User: How can a small helical binder hold a surface where nonpolar and aromatic side chains lie among charged ones? The target is a pyridoxamine 5'-phosphate oxidase family protein from Mycobacteriales.

Target sequence: MVRALLDVEITELLQADTVARLATIDPDGYPHVTPIWFLWTADAFHFTSYRDRPHLDRIHADPRVGLVIDIEDELRADGERPNRQVRVTGDAVLTPDTDYLWTDRIRAKYLGAAGDRPRNRERILITVRPREIVAVASV

Starting binder: SEFSSTEDPKEVLRLVEQLIKESGAGNSKLVQRLFSKLERAVAAGDLTAARALAQAISEVIEAREQ

Folding the sequences together gives this model.
Amino acid sequence: MVRALLDVEITELLQADTVARLATIDPDGYPHVTPIWFLWTADAFHFTSYRDRPHLDRIHADPRVGLVIDIEDELRADGERPNRQVRVTGDAVLTPDTDYLWTDRIRAKYLGAAGDRPRNRERILITVRPREIVAVASV
Amino acid sequence: SEFSSTEDPKEVLRLVEQLIKESGAGNSKLVQRLFSKLERAVAAGDLTAARALAQAISEVIEAREQ
Repeated sequence: MVRALLDVEITELLQADTVARLATIDPDGYPHVTPIWFLWTADAFHFTSYRDRPHLDRIHADPRVGLVIDIEDELRADGERPNRQVRVTGDAVLTPDTDYLWTDRIRAKYLGAAGDRPRNRERILITVRPREIVAVASV
Repeated sequence: SEFSSTEDPKEVLRLVEQLIKESGAGNSKLVQRLFSKLERAVAAGDLTAARALAQAISEVIEAREQ
């Protein structure tokens, strides 16, 4: 059985430290799915990655992306594993992550502190303003 | 990493411990929570849950490295 998530449930899910799965399209039209950390703020999804990651080349050539964020709950006595999920489509915009600003914000969400890795490599900000959002609970 | 060929829940646990050590991901709260669930699945002999949790930990580590 599927139901729409309440607004508070969407907020809780998008603030959680779960992994997003980001879908990108290659030149042959095949989807690729990358596990990646995210931050939802200012009505957009934000991701960062090193400049050499293949998904960035895909987005540069074709900015249409999809993503899903979900949490699967513990097995219930009735044998079901409830799932809450947000599925999104949108166009990604690539900009430099100047001074690792967004990388630091994302790492603070997942680790409790900004990263301690060297800052000698270029990182890119991926910004996705939702074109479509589907937010459901499935039992 | 492929956990699908491992038929012993304790071996799944050992492989995940090594993966966390090699990646340095032990300070991630999400990794810590998933690892605790993995320990419980292994204690219960639940190979299916153990494999799923191991894969989830591997994906968190991959996401961390982007």

Advisor: It has to cover nonpolar atoms while leaving nearby charges with partners or water. At the start, the binder's third helix lies across target V19, P35, I36 and W37, flanked by target R21 and R117, while its second helix meets target D17. All structures and effects here come from prediction, with no experimental confirmation.

User: What does the binder swap E65Q do?

Advisor: It is predicted to destabilize the complex. E65, in the third helix, forms a salt bridge with target R117 and a backbone hydrogen bond to target R53. Glutamine removes the charge, which may be why this mutant has no reliable placement.

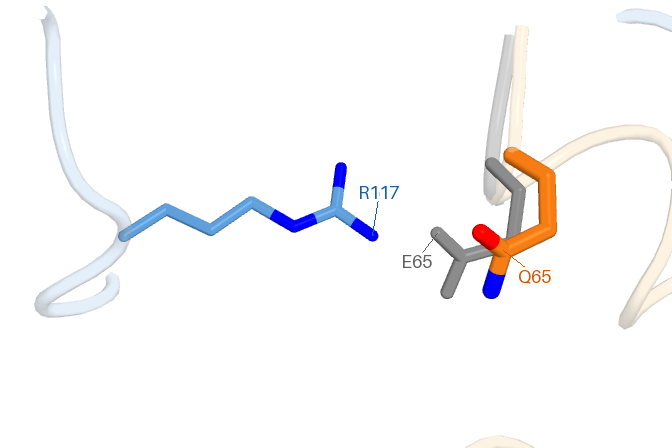
E65Q near target R117, with the old side chain gray, the new one orange and target residues blue. Here and below, any dashes link polar atoms that lie close in one sampled model; only those that persist from model to model count as bonds in the text.

User: What about E59K with E62N?

Advisor: The modelled interface deteriorates, and the binding mode becomes uncertain. Both glutamates rest against target P35, and E59 pairs with target R21. Lysine could repel that arginine, though the two swaps cannot be judged separately.

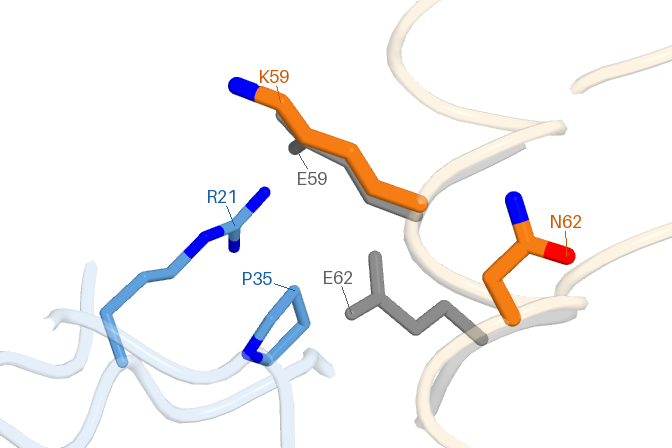
E59K and E62N laid onto the earlier pose, by target R21 and P35.

User: And R64L?

Advisor: This is predicted to stabilize the complex greatly. R64 lies against target W37 but brings its positive charge close to target R117. Leucine contacts both, probably preserving nonpolar cover while relieving repulsion. Binder S23 and L30 also gain backbone hydrogen bonds to target R117 and D17, respectively. This mutant becomes the current lead.

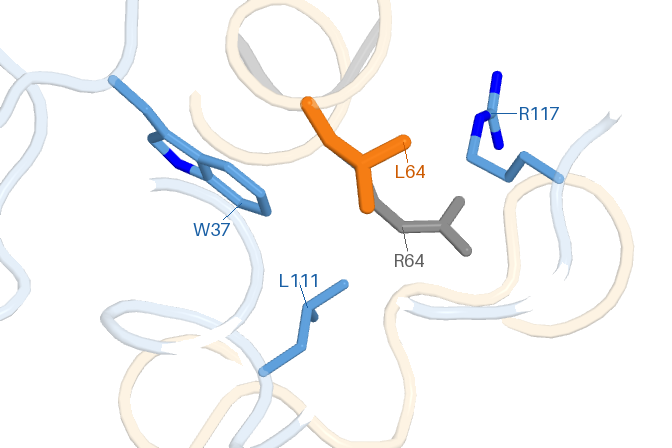
R64L beside target W37, L111 and R117.

User: How does L30R fare on that lead?

Advisor: The modelled interface improves. In the second helix, L30 touches target D17 and makes a backbone hydrogen bond to it. Arginine keeps both interactions, adds a salt bridge to D17 and reaches target T18. Charge pairing plausibly explains the gain, and R30 is carried forward.

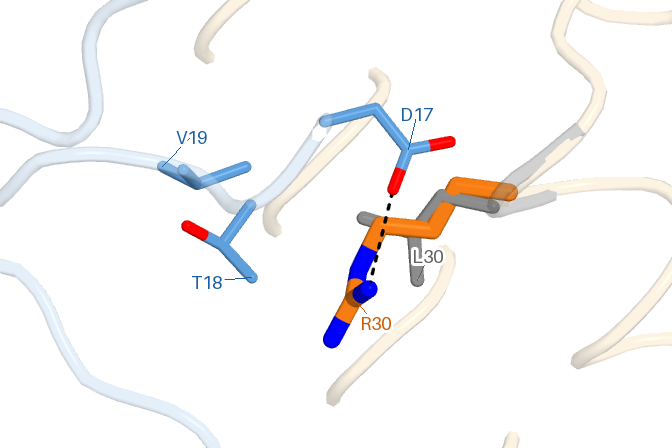
L30R with target D17, T18 and V19.

User: What happens with L64E?

Advisor: It is predicted to be deleterious. Glutamate stays against target W37, like leucine, and gains a salt bridge with target R117. However, binder R30 loses its backbone hydrogen bond to target D17, and binder E59 leaves target P35. The new pairing may not repay placing a charge against an aromatic ring.

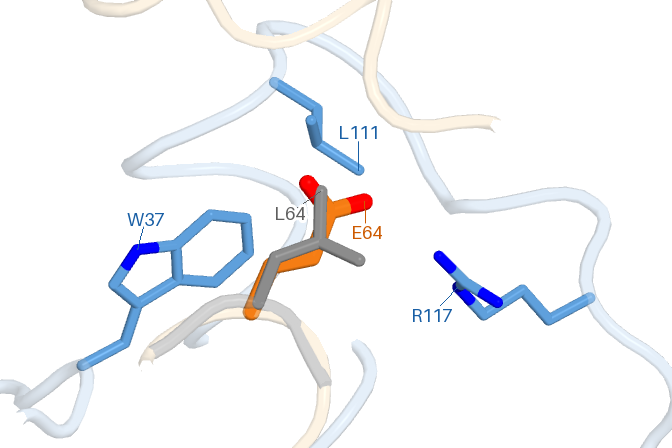
L64E near target W37, L111 and R117.

User: And S28L together with E65L?

Advisor: The pair is predicted to destabilize the complex severely. Loop residue S28 only grazes target Y110 and L111, whereas leucine settles against target W37 and L111. L65 retains the backbone hydrogen bond to target R53. Binder Q66 gains one to target R123, but binder S23 and R30 lose theirs. Either swap could be responsible.

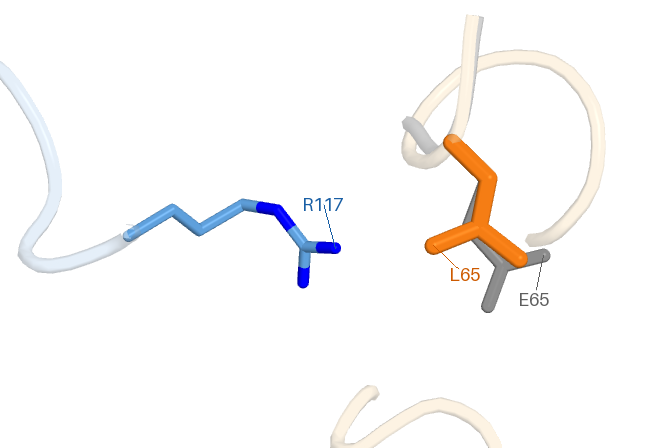
E65L with target R117.

User: What does L64N do?

Advisor: The modelled interface deteriorates. Asparagine keeps leucine's contact with target W37 and adds hydrogen bonds to target R117, while binder S23 loses its bond to R117 and binder E59 slips off target P35. As with glutamate, a polar group seems a poorer neighbor for the tryptophan.

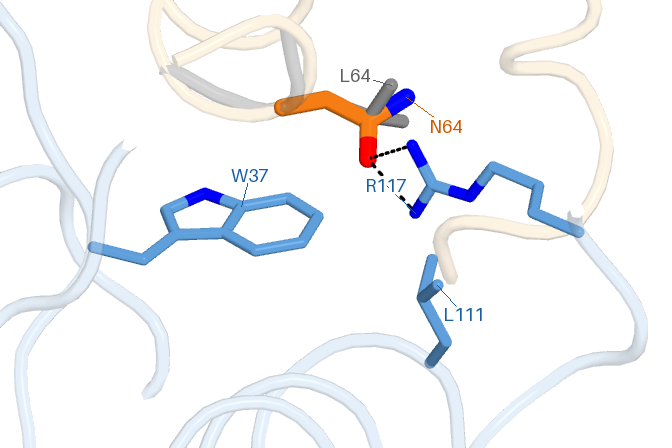
L64N beside target W37, L111 and R117.

User: How about E62A?

Advisor: The swap is predicted to be deleterious. E62 leans on target P35, which alanine scarcely reaches, and binder E59 loses its P35 contact too. The longer side chain probably helps cover the proline ring.

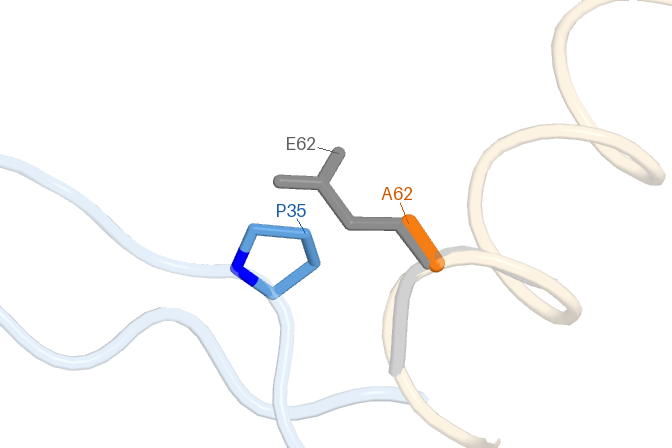
E62A next to target P35.

User: And E59A?

Advisor: It is predicted to destabilize the complex. The salt bridge to target R21 and the packing against target P35 give way to faint contacts with those residues and target V19. Both charge and reach may matter here.

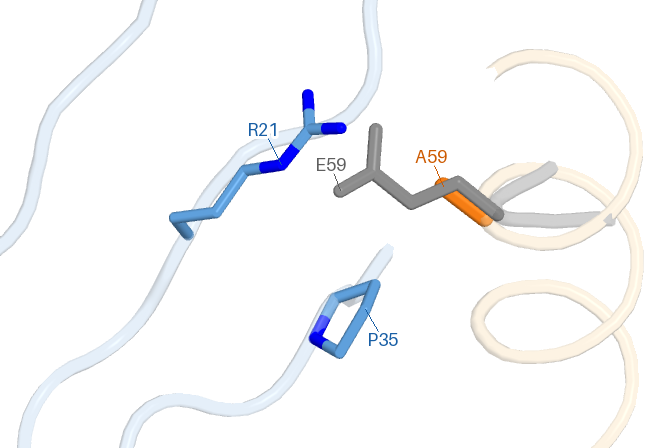
E59A with target R21 and P35.

User: What comes of K37Y with A63I?

Advisor: The modelled interface deteriorates sharply, leaving no dependable pose. Binder K37, in the second helix, had a salt bridge with target E74, which tyrosine cannot form. Binder A63 nestles among target V19, P35, I36 and W37, where branched isoleucine may not fit. Neither explanation is isolated.

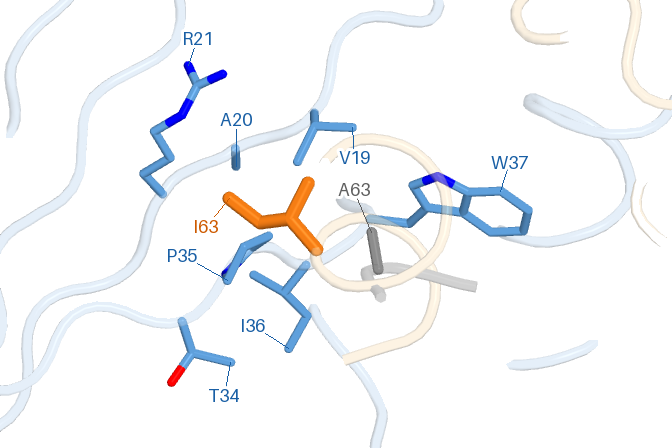
A63I laid onto the earlier pose, among target V19, P35, I36 and W37.

User: What about E62R with L64E?

Advisor: Together they are predicted to be strongly deleterious, and the binder's position is unresolved. The swaps replace side chains that cover target P35 and W37. L64E alone costs less, suggesting that arginine at binder position 62 adds harm, perhaps because this face of the target already carries positive charge.

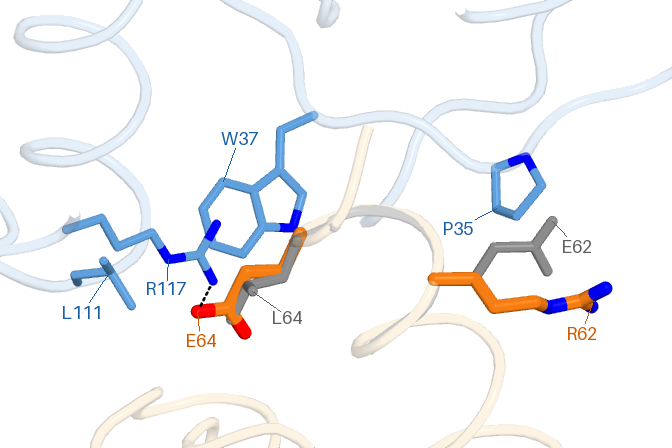
E62R and L64E with target P35, W37, L111 and R117.

User: How does A63M fare?

Advisor: It is predicted to destabilize the complex greatly. Methionine touches the same target residues as alanine: V19, P35, I36 and W37. Yet binder E59 loses its salt bridge to target R21, and binder R30 loses its target T18 contact and backbone bond to target D17. New contacts from binder L64 to target R107 and binder E65 to target R117 do not compensate. The extra bulk probably disturbs how the helix sits.

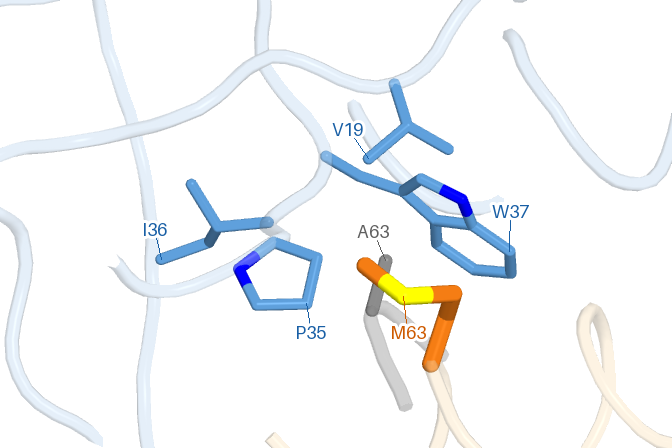
A63M among target V19, P35, I36 and W37.

User: And T48D in the binder?

Advisor: That is predicted to be neutral. Neither threonine nor aspartate makes a lasting target contact from this part of the third helix, so the lead stays unchanged.

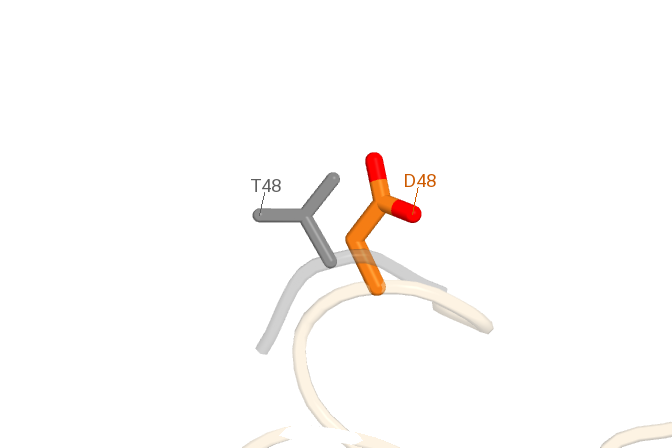
Binder T48D, with no target residue close enough to draw.

User: What do L64Y and E65D do together?

Advisor: The modelled interface deteriorates greatly, and the binder shifts. Where leucine touched target W37, tyrosine spreads over V19, P35, I36 and W37. D65 trades the backbone bond to target R53 for interactions that include salt bridges with target R107 and R123. Binder S23 and R30 lose their backbone bonds, and R30 leaves target T18. The new contacts apparently belong to a less favorable arrangement, though neither swap alone can be blamed.

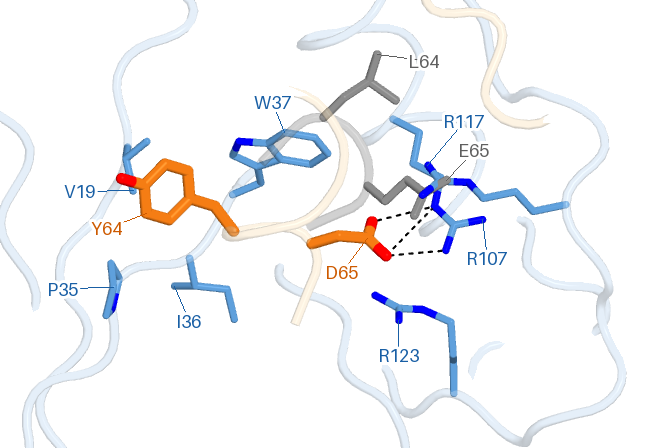
L64Y and E65D near target P35, W37, R107 and R123, with the old binder laid onto the new pose.

User: What about E62Q?

Advisor: The modelled interface is essentially unchanged, and the lead keeps E62. Glutamine rests on target P35 just as glutamate does. Set beside the alanine mutant, this suggests that length matters more than negative charge here.

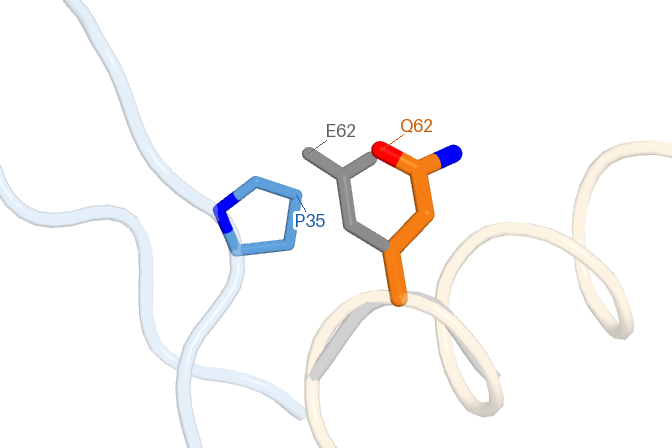
E62Q against target P35.

User: And K29R?

Advisor: It is predicted to be neutral and is not carried forward. In the second helix, lysine and arginine both merely brush target D17 and Y110.

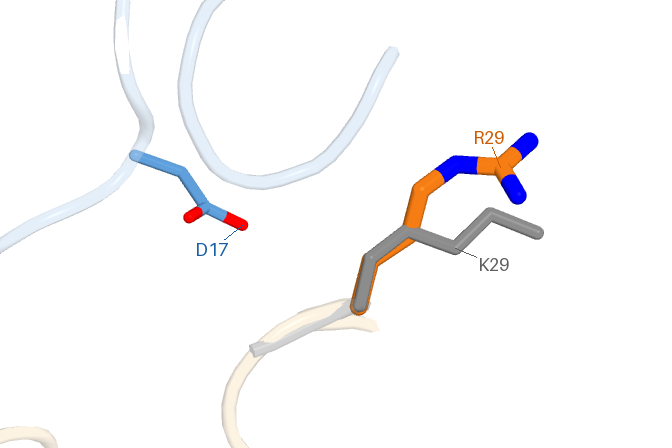
K29R near target D17.

User: How does K29P fare with L64M?

Advisor: The pair is predicted to be beneficial and becomes the current lead. P29 lightly touches target Y110 and L111, where lysine skimmed D17 and Y110. M64 keeps leucine's contact with target W37, while binder R30 loses its backbone bond to target D17. These contacts do not explain the gain. Proline might steady the helix's start, or flexible methionine might fit better, but neither is tested alone.

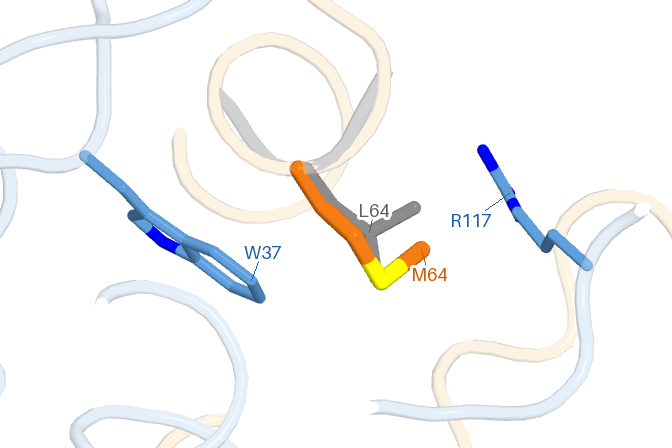
L64M beside target W37 and R117.

User: What does S28Y do?

Advisor: It is predicted to destabilize the complex. Serine hardly reaches target L111, whereas tyrosine lies against target W37, Y110 and L111 and hydrogen bonds to W37. Binder A63 loses its own W37 contact, so the ring may intrude on the third helix's packing.

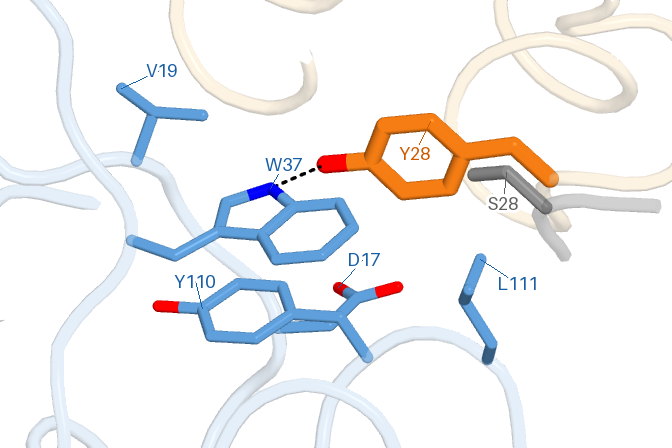
S28Y with target W37, Y110 and L111.

User: And R30Y?

Advisor: The modelled interface deteriorates. Tyrosine keeps the contacts with target D17 and T18 and makes a backbone hydrogen bond to D17, but the salt bridge disappears. Since leucine also trails arginine here, positive charge is the likely advantage.

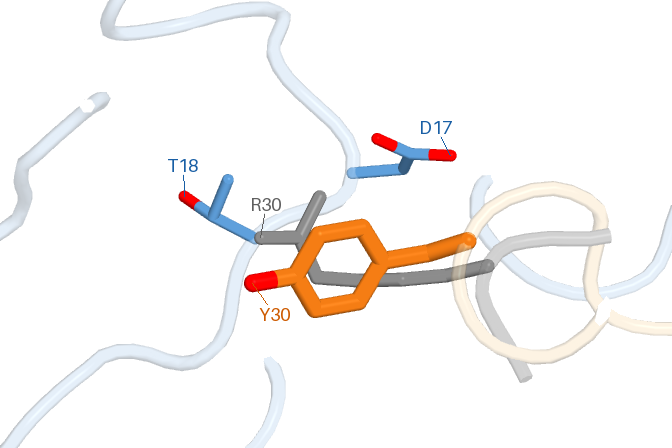
R30Y by target D17 and T18.

User: Which design comes out best, and what does this target want?

Advisor: The best carries K29P, L30R and R64M, with a confidently predicted interface that is greatly improved over the start.

Final binder: SEFSSTEDPKEVLRLVEQLIKESGAGNSPRVQRLFSKLERAVAAGDLTAARALAQAISEVIEAMEQ

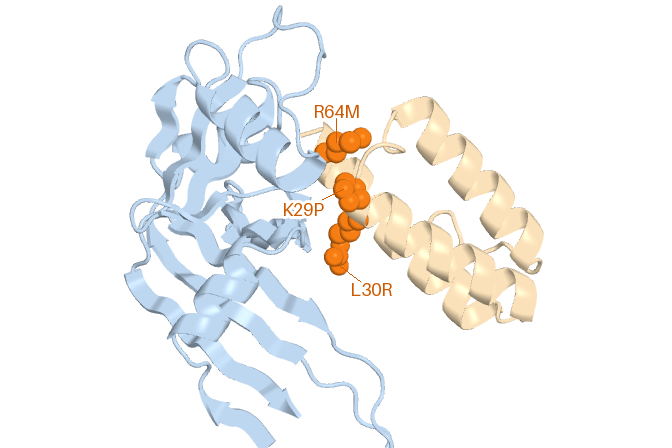
The final complex, with the target pale blue, the binder pale orange and side chains that differ from the start as orange spheres.

The predictions favor a small alanine at binder position 63, set among target V19, P35, I36 and W37, and a nonpolar leucine or methionine at 64 against W37. Around that core, they favor binder E59 facing target R21, glutamate or glutamine at 62 covering target P35, and binder R30 pairing with target D17. Glutamate at 65 is worth keeping, although its salt bridge to target R117 is absent from the final model. Binder R33, V60 and Q66 also contact the target, at D17, V19 and Y50 respectively, but are never varied.

The predictions argue against bulk at binder positions 63 and 28, charged or small polar side chains at 64, and trimming 59 or 62 to alanine. On this surface, they favor new contacts that leave the third helix's existing fit intact.